Nanobody design review for a DUF1798 family protein

This site on a DUF1798 family protein from Bacillaceae poses a problem of mixed chemistry. Its helices expose hydrophobic side chains among acids, amides and lysines, so a binder has to cover nonpolar surface while accommodating polar groups that would otherwise face water. All structures here are computed, and the binding outcomes are predictions drawn from them, not measurements.

Target sequence: MYTELLANTKMLKDLCDQSLKRLEDIKESELNEVDFYKEVKPFVDDTMAIADKWRELAIFWINKEFPKNLHPNQIDATHENIQHISIQSFYQDTKVKRFKNMYESIQYVLDNILVKVTTPN

Starting nanobody: EVQLVESGGGLVQPGGSLTLSCAASGSISSIFLMAWYRQAPGKKRELVAGITRSRSTVYMDSVKGRFTISRDNAKNSVYLQMNSLRAEDTAVYYCAAELKGGTEGDYWGQGTLVTVSS

Folding the sequences together gives this model.
């Protein structure tokens, strides 16, 4: 019954993959000039609109189903980290190791949701 | 206050192609995501592909490389090009729009049937 939670979770996974790919591409380019209003803001705003809805859906699911080892403060932290990597993915001076750690933390929580929603206890 | 009208469904043979269209009208300025979902008989409705206002795209794994979502912001329309169709792609396909603003429900079209059969 949690169709929208699953869909928004999958969308966020893909958008975070796009962010990682963008940063990797930027790190290999000679020039990195980014237009904040044409490139960064539209992507981040769209991503965070999805993340806002995902956060509401995920917290509702947690409070209803009480999944093991998954708490609302992990949802809030993931929401914040999605914003961070969405912005940072556009800039050449971003520290790749720290970015990848945030990326992996996000994906861990999103994957946990996918598994637990499809195999409830 | 958003109305979505799908078209382009039909019967095709495996390996064939179809293009689905979805036109949006009404209070469309708050739409941040347009998406295609599908529902096969006896299965749950699932996301197929989505496209944001800024044209970032997402796809389910089983359709990557075969399906392409695109968007014409001037016509307020979204398209799903489906190539290399398989029997498992048979479903009713729904257009959906997600609005910024939290608790408003998503808007859905009535659906268009795609049947892939020899």
């Amino acid at each position: 019954m949690y169709t929208e939670l699953l869909a928004n979770t999958k969308m966020l996974k893909d958008l975070c993959d796009q962010s990682l790919k963008r940063l990797e591409d930027i790190k290999e380019s000679e020039l990195n000039e980014v237009d904040f209003y044409k490139e960064v803001k539209p992507f981040v705003d769209d991503t965070m609109a999805i993340a806002d809805k995902w956060r509401e859906l995920a917290i509702f699911w947690i409070n209803k189903e009480f999944p093991k080892n998954l708490h609302p403060n992990q949802i809030d932290a993931t929401h914040e980290n999605i914003q961070h990597i969405s912005i940072q993915s556009f800039y050449q001076d971003t520290k790749v190791k720290r970015f990848k750690n945030m990326y992996e933390s996000i994906q861990y929580v999103l994957d946990n949701i996918l598994v637990k929603v499809t195999t409830p206890n | 206050e958003v109305q979505l009208v799908e078209s382009g469904g039909g019967l095709v043979q495996p390996g064939g192609s179809l293009t689905l269209s979805c036109a949006a009208s009404g209070s469309i300025s708050s739409i941040f995501l347009m998406a295609w979902y599908r529902q096969a008989p006896g299965k749950k409705r699932e996301l197929v592909a989505g496209i944001t206002r800024s044209r970032s795209t997402v796809y389910m794994d089983s359709v990557k490389g075969r399906f392409t979502i695109s968007r014409d912001n001037a016509k307020n329309s979204v398209y799903l090009q489906m190539n290399s169709l398989r029997a498992e792609d048979t479903a009713v396909y729904y257009c959906a729009a997600e609005l910024k603003g939290g608790t408003e429900g998503d808007y859905w079209g009535q659906g268009t049937l795609v049947t892939v059969s020899s």

Numbering is sequential along each chain, not by an antibody scheme. Every mutation is in the binder, and each variant is built on and compared with the reference, the best design so far. Initially, the binder's CDR1 lies against target Met11, Ala49 and Ile50, CDR2 reaches from target Asp14 to Asp46, and CDR3 sits near target Glu4 and Lys53.

1. According to the structural model, Phe32 to Asn in CDR1 with Thr52 to Asn in CDR2 decreases binding. In the reference, Phe32 covers target Ala49 and Ile50, while Thr52 rests against target Asp46. A small amide probably suits that nonpolar patch less well than a ring, but the variant cannot be placed reliably and the two effects are not separated.

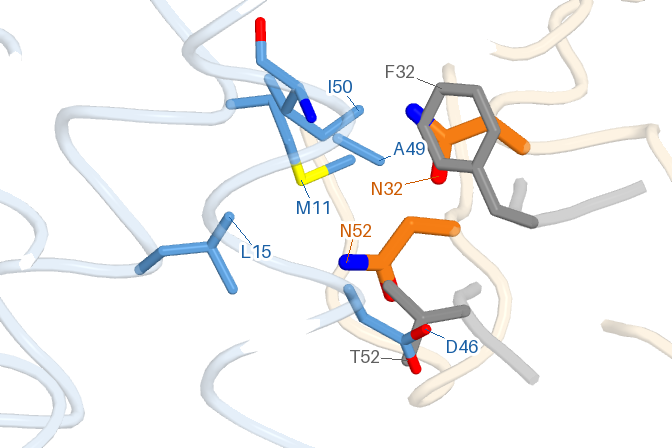
Phe32 to Asn and Thr52 to Asn, with old side chains gray, new ones orange and target residues, including Asp46, Ala49 and Ile50, blue. Here and below, any dashes link polar atoms that lie close in one sampled model; the discussion ignores those that don't recur across predictions.

2. The computed binding call for Ser56 to Phe with Val58 to Lys, both in CDR2, is a large loss. Ser56 only grazes target Leu15, Gln18 and Phe43, whereas Val58 lies against target Met11 and Asp14. The new complex is uncertain, so crowding by the ring and partial burial of the lysine charge are only possibilities.

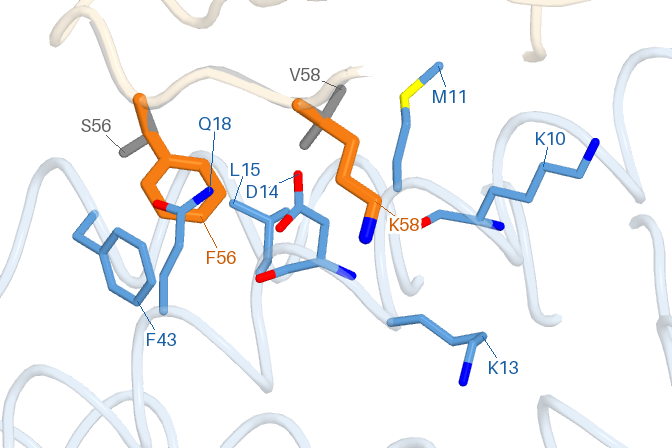
Ser56 to Phe and Val58 to Lys, overlaid on the reference complex near target Met11, Asp14, Leu15 and Phe43.

3. Logged Lys100 to Asp in CDR3. Predicted affinity for the target: worsened. Lys100 has no consistent partner on the target, and the variant yields no dependable arrangement, so the contacts do not explain the cost of this charge reversal.

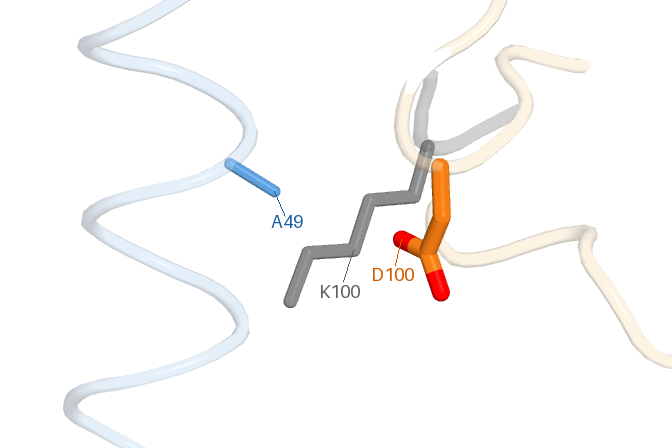
Lys100 to Asp, with target Ala49.

4. Modelled affinity after Thr52 to His and Ser54 to Asp in CDR2: greatly reduced. Both original residues meet target Asp46, with Ser54 hydrogen bonding to it through side chain and backbone and also touching target Pro42. Asp54 might repel that acid and His52 might crowd it, though no reliable structure supports either explanation.

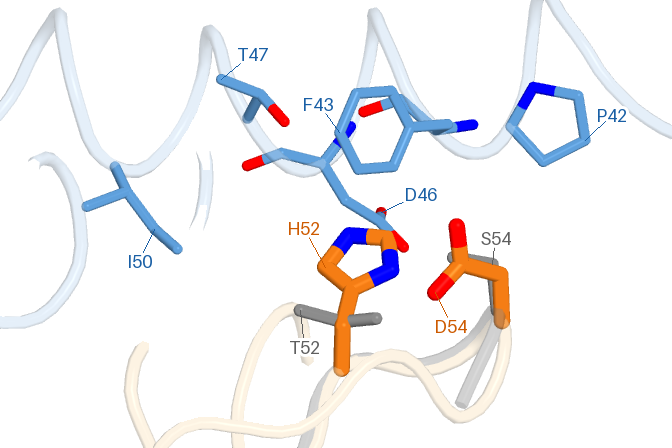
Thr52 to His and Ser54 to Asp, overlaid on the reference complex near target Pro42, Asp46 and Ile50.

5. According to the model, Leu33 to Thr in CDR1 with Glu98 to Asp in CDR3 decreases binding. Leu33 contacts target Met11, while Glu98 just brushes target Asn8 and Lys53. A shorter, polar threonine may cover methionine poorly, but the new geometry is unresolved and either mutation could be responsible.

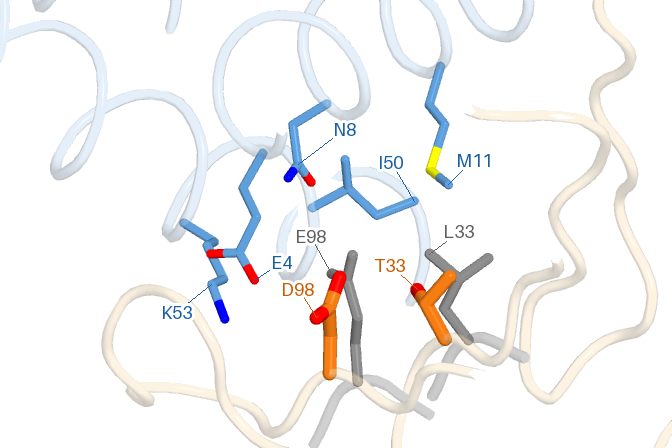
Leu33 to Thr and Glu98 to Asp, with target Asn8, Met11 and Lys53.

6. The predicted binding call for Tyr59 to Met in CDR2 with Asp106 to Arg in CDR3 is a large gain. Tyr59 hardly reaches target Asp14, whereas Met59 makes a backbone hydrogen bond to it. Asp106 pairs with target Lys53 but lies near the like charge of target Glu4; Arg106 instead forms a salt bridge with that glutamate and a hydrogen bond to target Asn8. Elsewhere, binder Ser56 settles against target Asp46 and hydrogen bonds to it, binder Ser54 loses its backbone bond there, and binder Met60 meets target Lys10. This variant alone cannot apportion the gain. Both mutations enter the reference.

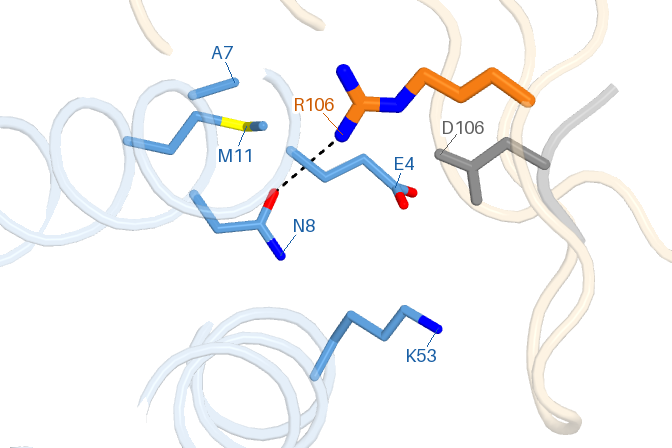
Asp106 to Arg, with target Glu4, Asn8 and Lys53.

7. Logged Ser54 to Lys in CDR2 and Gly105 to Asn in CDR3. Expected affinity: much worse. Lys54 gives up the hydrogen bond to target Asp46 for contact with target Pro42 and a salt bridge to target Asp45. Asn105 loses glycine's faint contact with target Glu4, and binder Arg106 now sits near the like charge of target Lys53. The new salt bridge apparently fails to offset the other changes.

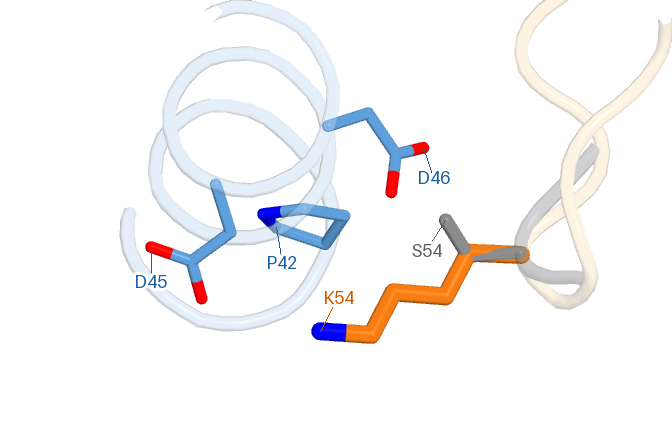
Ser54 to Lys, with target Pro42, Asp45 and Asp46.

8. Predicted affinity after Thr52 to Tyr and Ser56 to Met: sharply reduced. Both small CDR2 residues sit against target Asp46 and hydrogen bond to it. Larger replacements plausibly disrupt that close fit, although the model cannot position the variant with confidence.

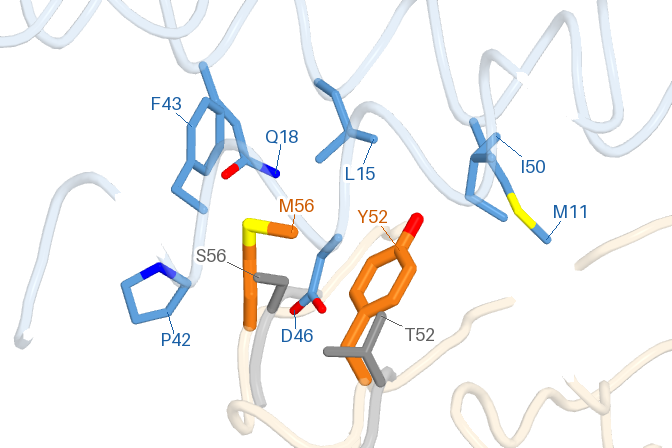
Thr52 to Tyr and Ser56 to Met, with target Phe43, Asp46 and Ile50.

9. According to the structural model, reverting Arg106 to Asp leaves binding about the same. The bonds to target Glu4 and Asn8 give way to the original salt bridge with target Lys53, again with a like charge nearby. Because this variant differs from the start only by Met59, that mutation appears to carry the gain in variant 6. Its new bond uses the backbone, so the side chain may act by changing how CDR2 sits. The reference keeps Arg106.

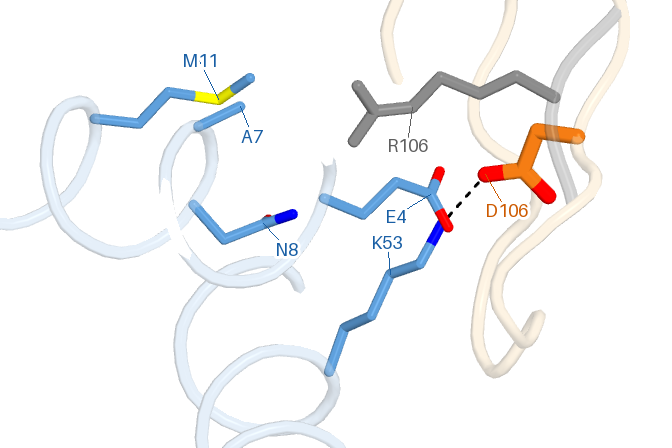
Arg106 to Asp, with target Glu4, Asn8 and Lys53.

10. The computed binding call for Val58 to Thr is a large loss. Both residues lie against target Met11, Asp14 and Leu15, so the contacts do not explain it. Replacing a methyl with a hydroxyl may carry a desolvation cost in this particular CDR2 setting.

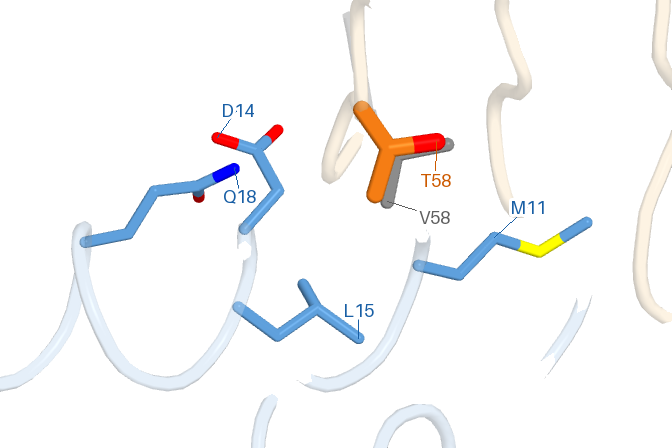
Val58 to Thr, with target Met11, Asp14 and Leu15.

11. Logged Gly102 to Ser in CDR3. Predicted affinity: improved. A marginal contact with target Lys53 becomes a backbone hydrogen bond. Serine is less flexible than glycine and may hold the loop in a shape that permits this bond. Ser102 joins the reference.

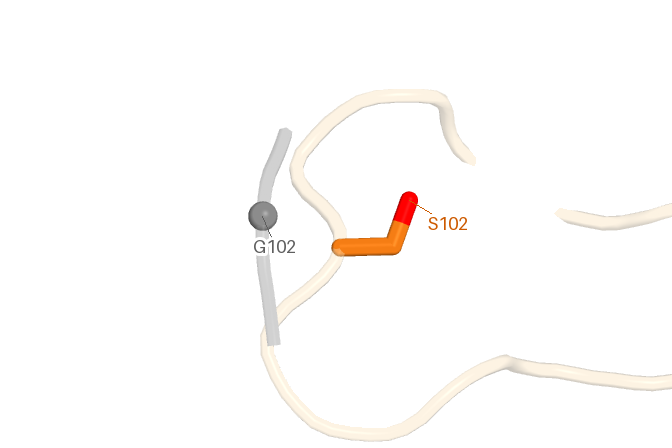
Gly102 to Ser, with no target residue near enough to draw.

12. Modelled affinity after Ser56 to Arg in CDR2 and Thr103 to Tyr in CDR3: greatly reduced. Position 56 leaves target Asp46 for target Leu15 and Phe43, bringing a positive charge close to target Arg22. Tyr103 loses threonine's light contacts with target Lys53 and Glu56, and binder Met59 loses its bond to target Asp14. Repulsion and lost hydrogen bonds could both contribute.

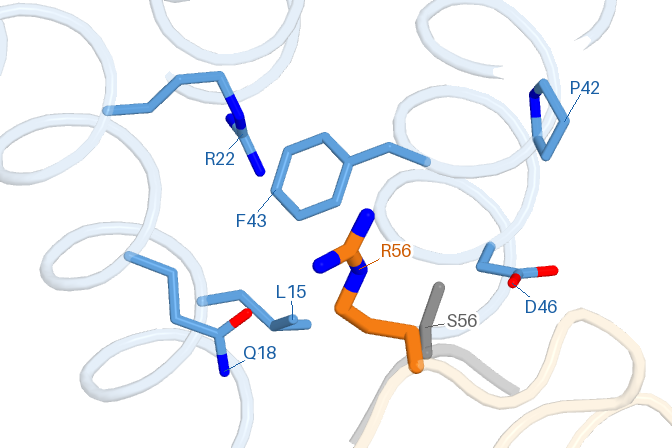
Ser56 to Arg, with target Leu15, Arg22, Phe43 and Asp46.

13. According to the model, Ser56 to Ile with Val58 to Thr increases binding. Ile56 forgoes the hydrogen bond to target Asp46 but stays against it and adds target Pro42 and Phe43, natural partners for a branched hydrocarbon. Thr58 keeps valine's neighbours. The added nonpolar contact may outweigh the threonine penalty seen in variant 10, or the two residues may fit better together; Ile56 is not tested alone. Both are carried forward.

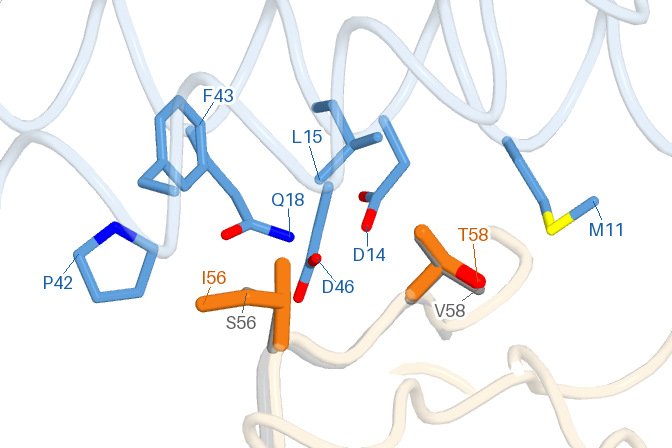
Ser56 to Ile and Val58 to Thr, with target Met11, Leu15, Pro42, Phe43 and Asp46.

14. The predicted binding call for Leu33 to Val in CDR1 is a loss. Valine touches target Ile50 instead of Met11, and binder Leu47 also loses that methionine. Binder Arg106 drops its bond to target Asn8, while binder Glu98 approaches the like charge of target Glu4. Leucine's reach seems to matter, consistent with variant 5.

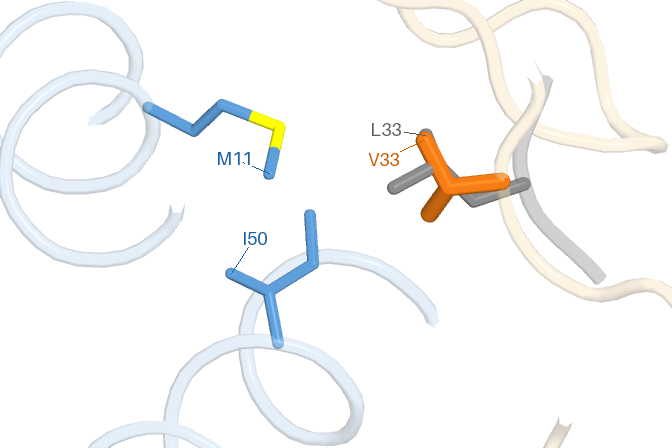
Leu33 to Val, with target Met11 and Ile50.

15. Logged Thr52 to Leu in CDR2. Computed affinity: much worse. Leucine still touches target Asp46 and adds target Ile50, but cannot supply the hydrogen bond. Binder Ile56 also loses contact with target Pro42 and Asp46, suggesting that the extra bulk unseats the loop.

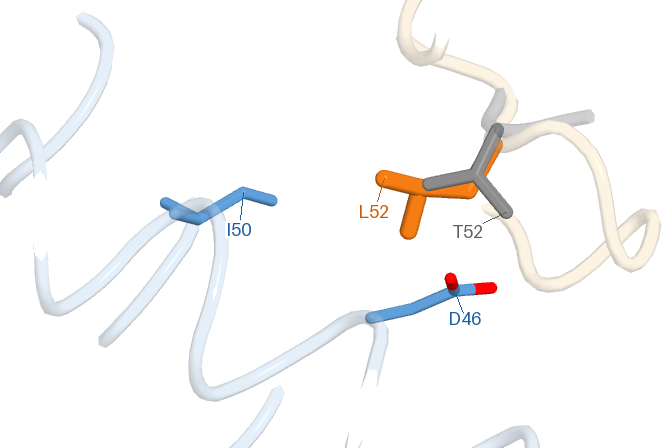
Thr52 to Leu, with target Asp46 and Ile50.

16. Expected affinity after Thr52 to Arg and Ser54 to Lys: sharply reduced. Two CDR2 hydroxyls that bond to target Asp46 are removed, and no trustworthy complex emerges. Although the new charges complement an acid, these side chains are probably too long to reproduce the close hydrogen bonds.

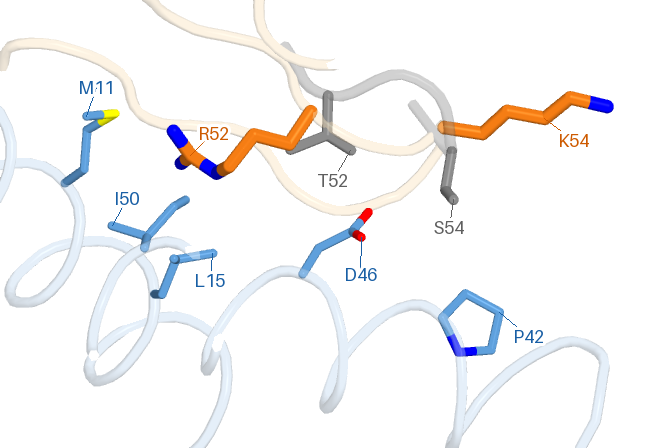
Thr52 to Arg and Ser54 to Lys, overlaid on the reference complex near target Pro42, Asp46 and Ile50.

17. According to the structural model, Thr52 to Ala with Glu98 to Asp greatly decreases binding. Ala52 touches target Asp46 without bonding to it, and position 98 exchanges a faint contact with target Lys53 for proximity to the like charge of target Glu4. Binder Phe32 loses target Asp46 and Ile50, and binder Ile56 loses target Pro42. The result fits a need for the hydroxyl at 52, though Asp98 may share the cost.

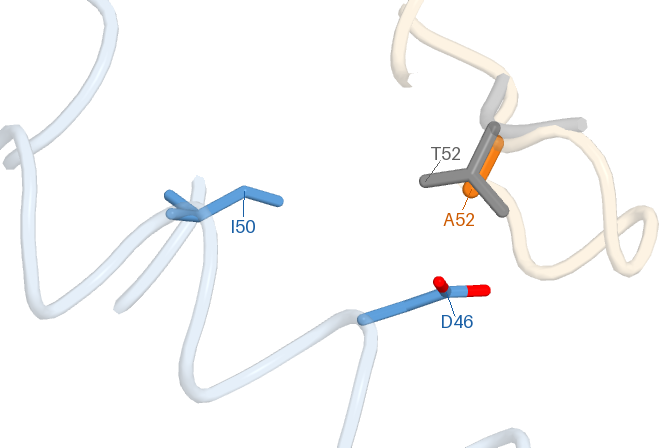
Thr52 to Ala, with target Asp46 and Ile50.

The best design is variant 13, predicted to bind far better than the start. It carries Ser56 to Ile, Val58 to Thr, Tyr59 to Met, Gly102 to Ser and Asp106 to Arg, and its interface is modelled with confidence.

Final nanobody: EVQLVESGGGLVQPGGSLTLSCAASGSISSIFLMAWYRQAPGKKRELVAGITRSRITTMMDSVKGRFTISRDNAKNSVYLQMNSLRAEDTAVYYCAAELKGSTEGRYWGQGTLVTVSS

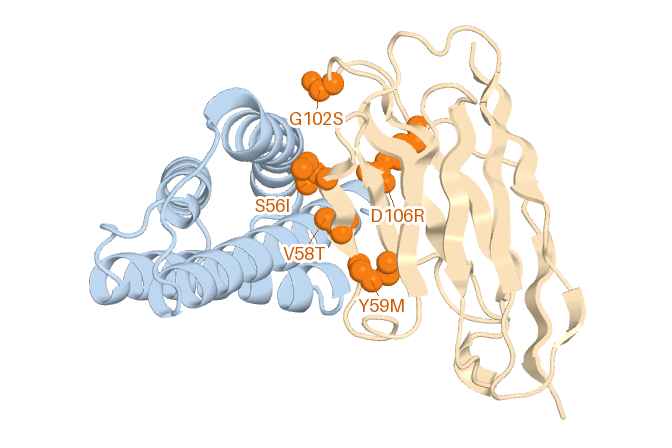
The final complex, with the target pale blue, the binder pale orange and side chains that differ from the start as orange spheres.

The predictions favor an interface centred on CDR2, with small hydroxyl residues, Thr52 and Ser54, bonding to target Asp46. They favor Ile56 against target Pro42 and Phe43, and support Thr58 only in its company. Met59, with its backbone bond to target Asp14, is the best-supported large gain. Binder Lys64 pairs with the same acid, and binder Thr57 makes a backbone bond to target Gln18.

Around this core, the models favor nonpolar cover: binder Phe32 over target Ala49 and Ile50, binder Leu33 and Leu47 on target Met11, and binder Tyr37 on target Thr3 and Ala7, although the framework positions are untested. In CDR3 they prefer Ser102 to glycine and Lys100 to aspartate, while 106 accepts Arg or Asp. They disfavor shortening Leu33, adding bulk or charge at 52 and 54 or removing their hydroxyls, and placing positive charge at 56 or 58, with much of that evidence coming from paired mutations.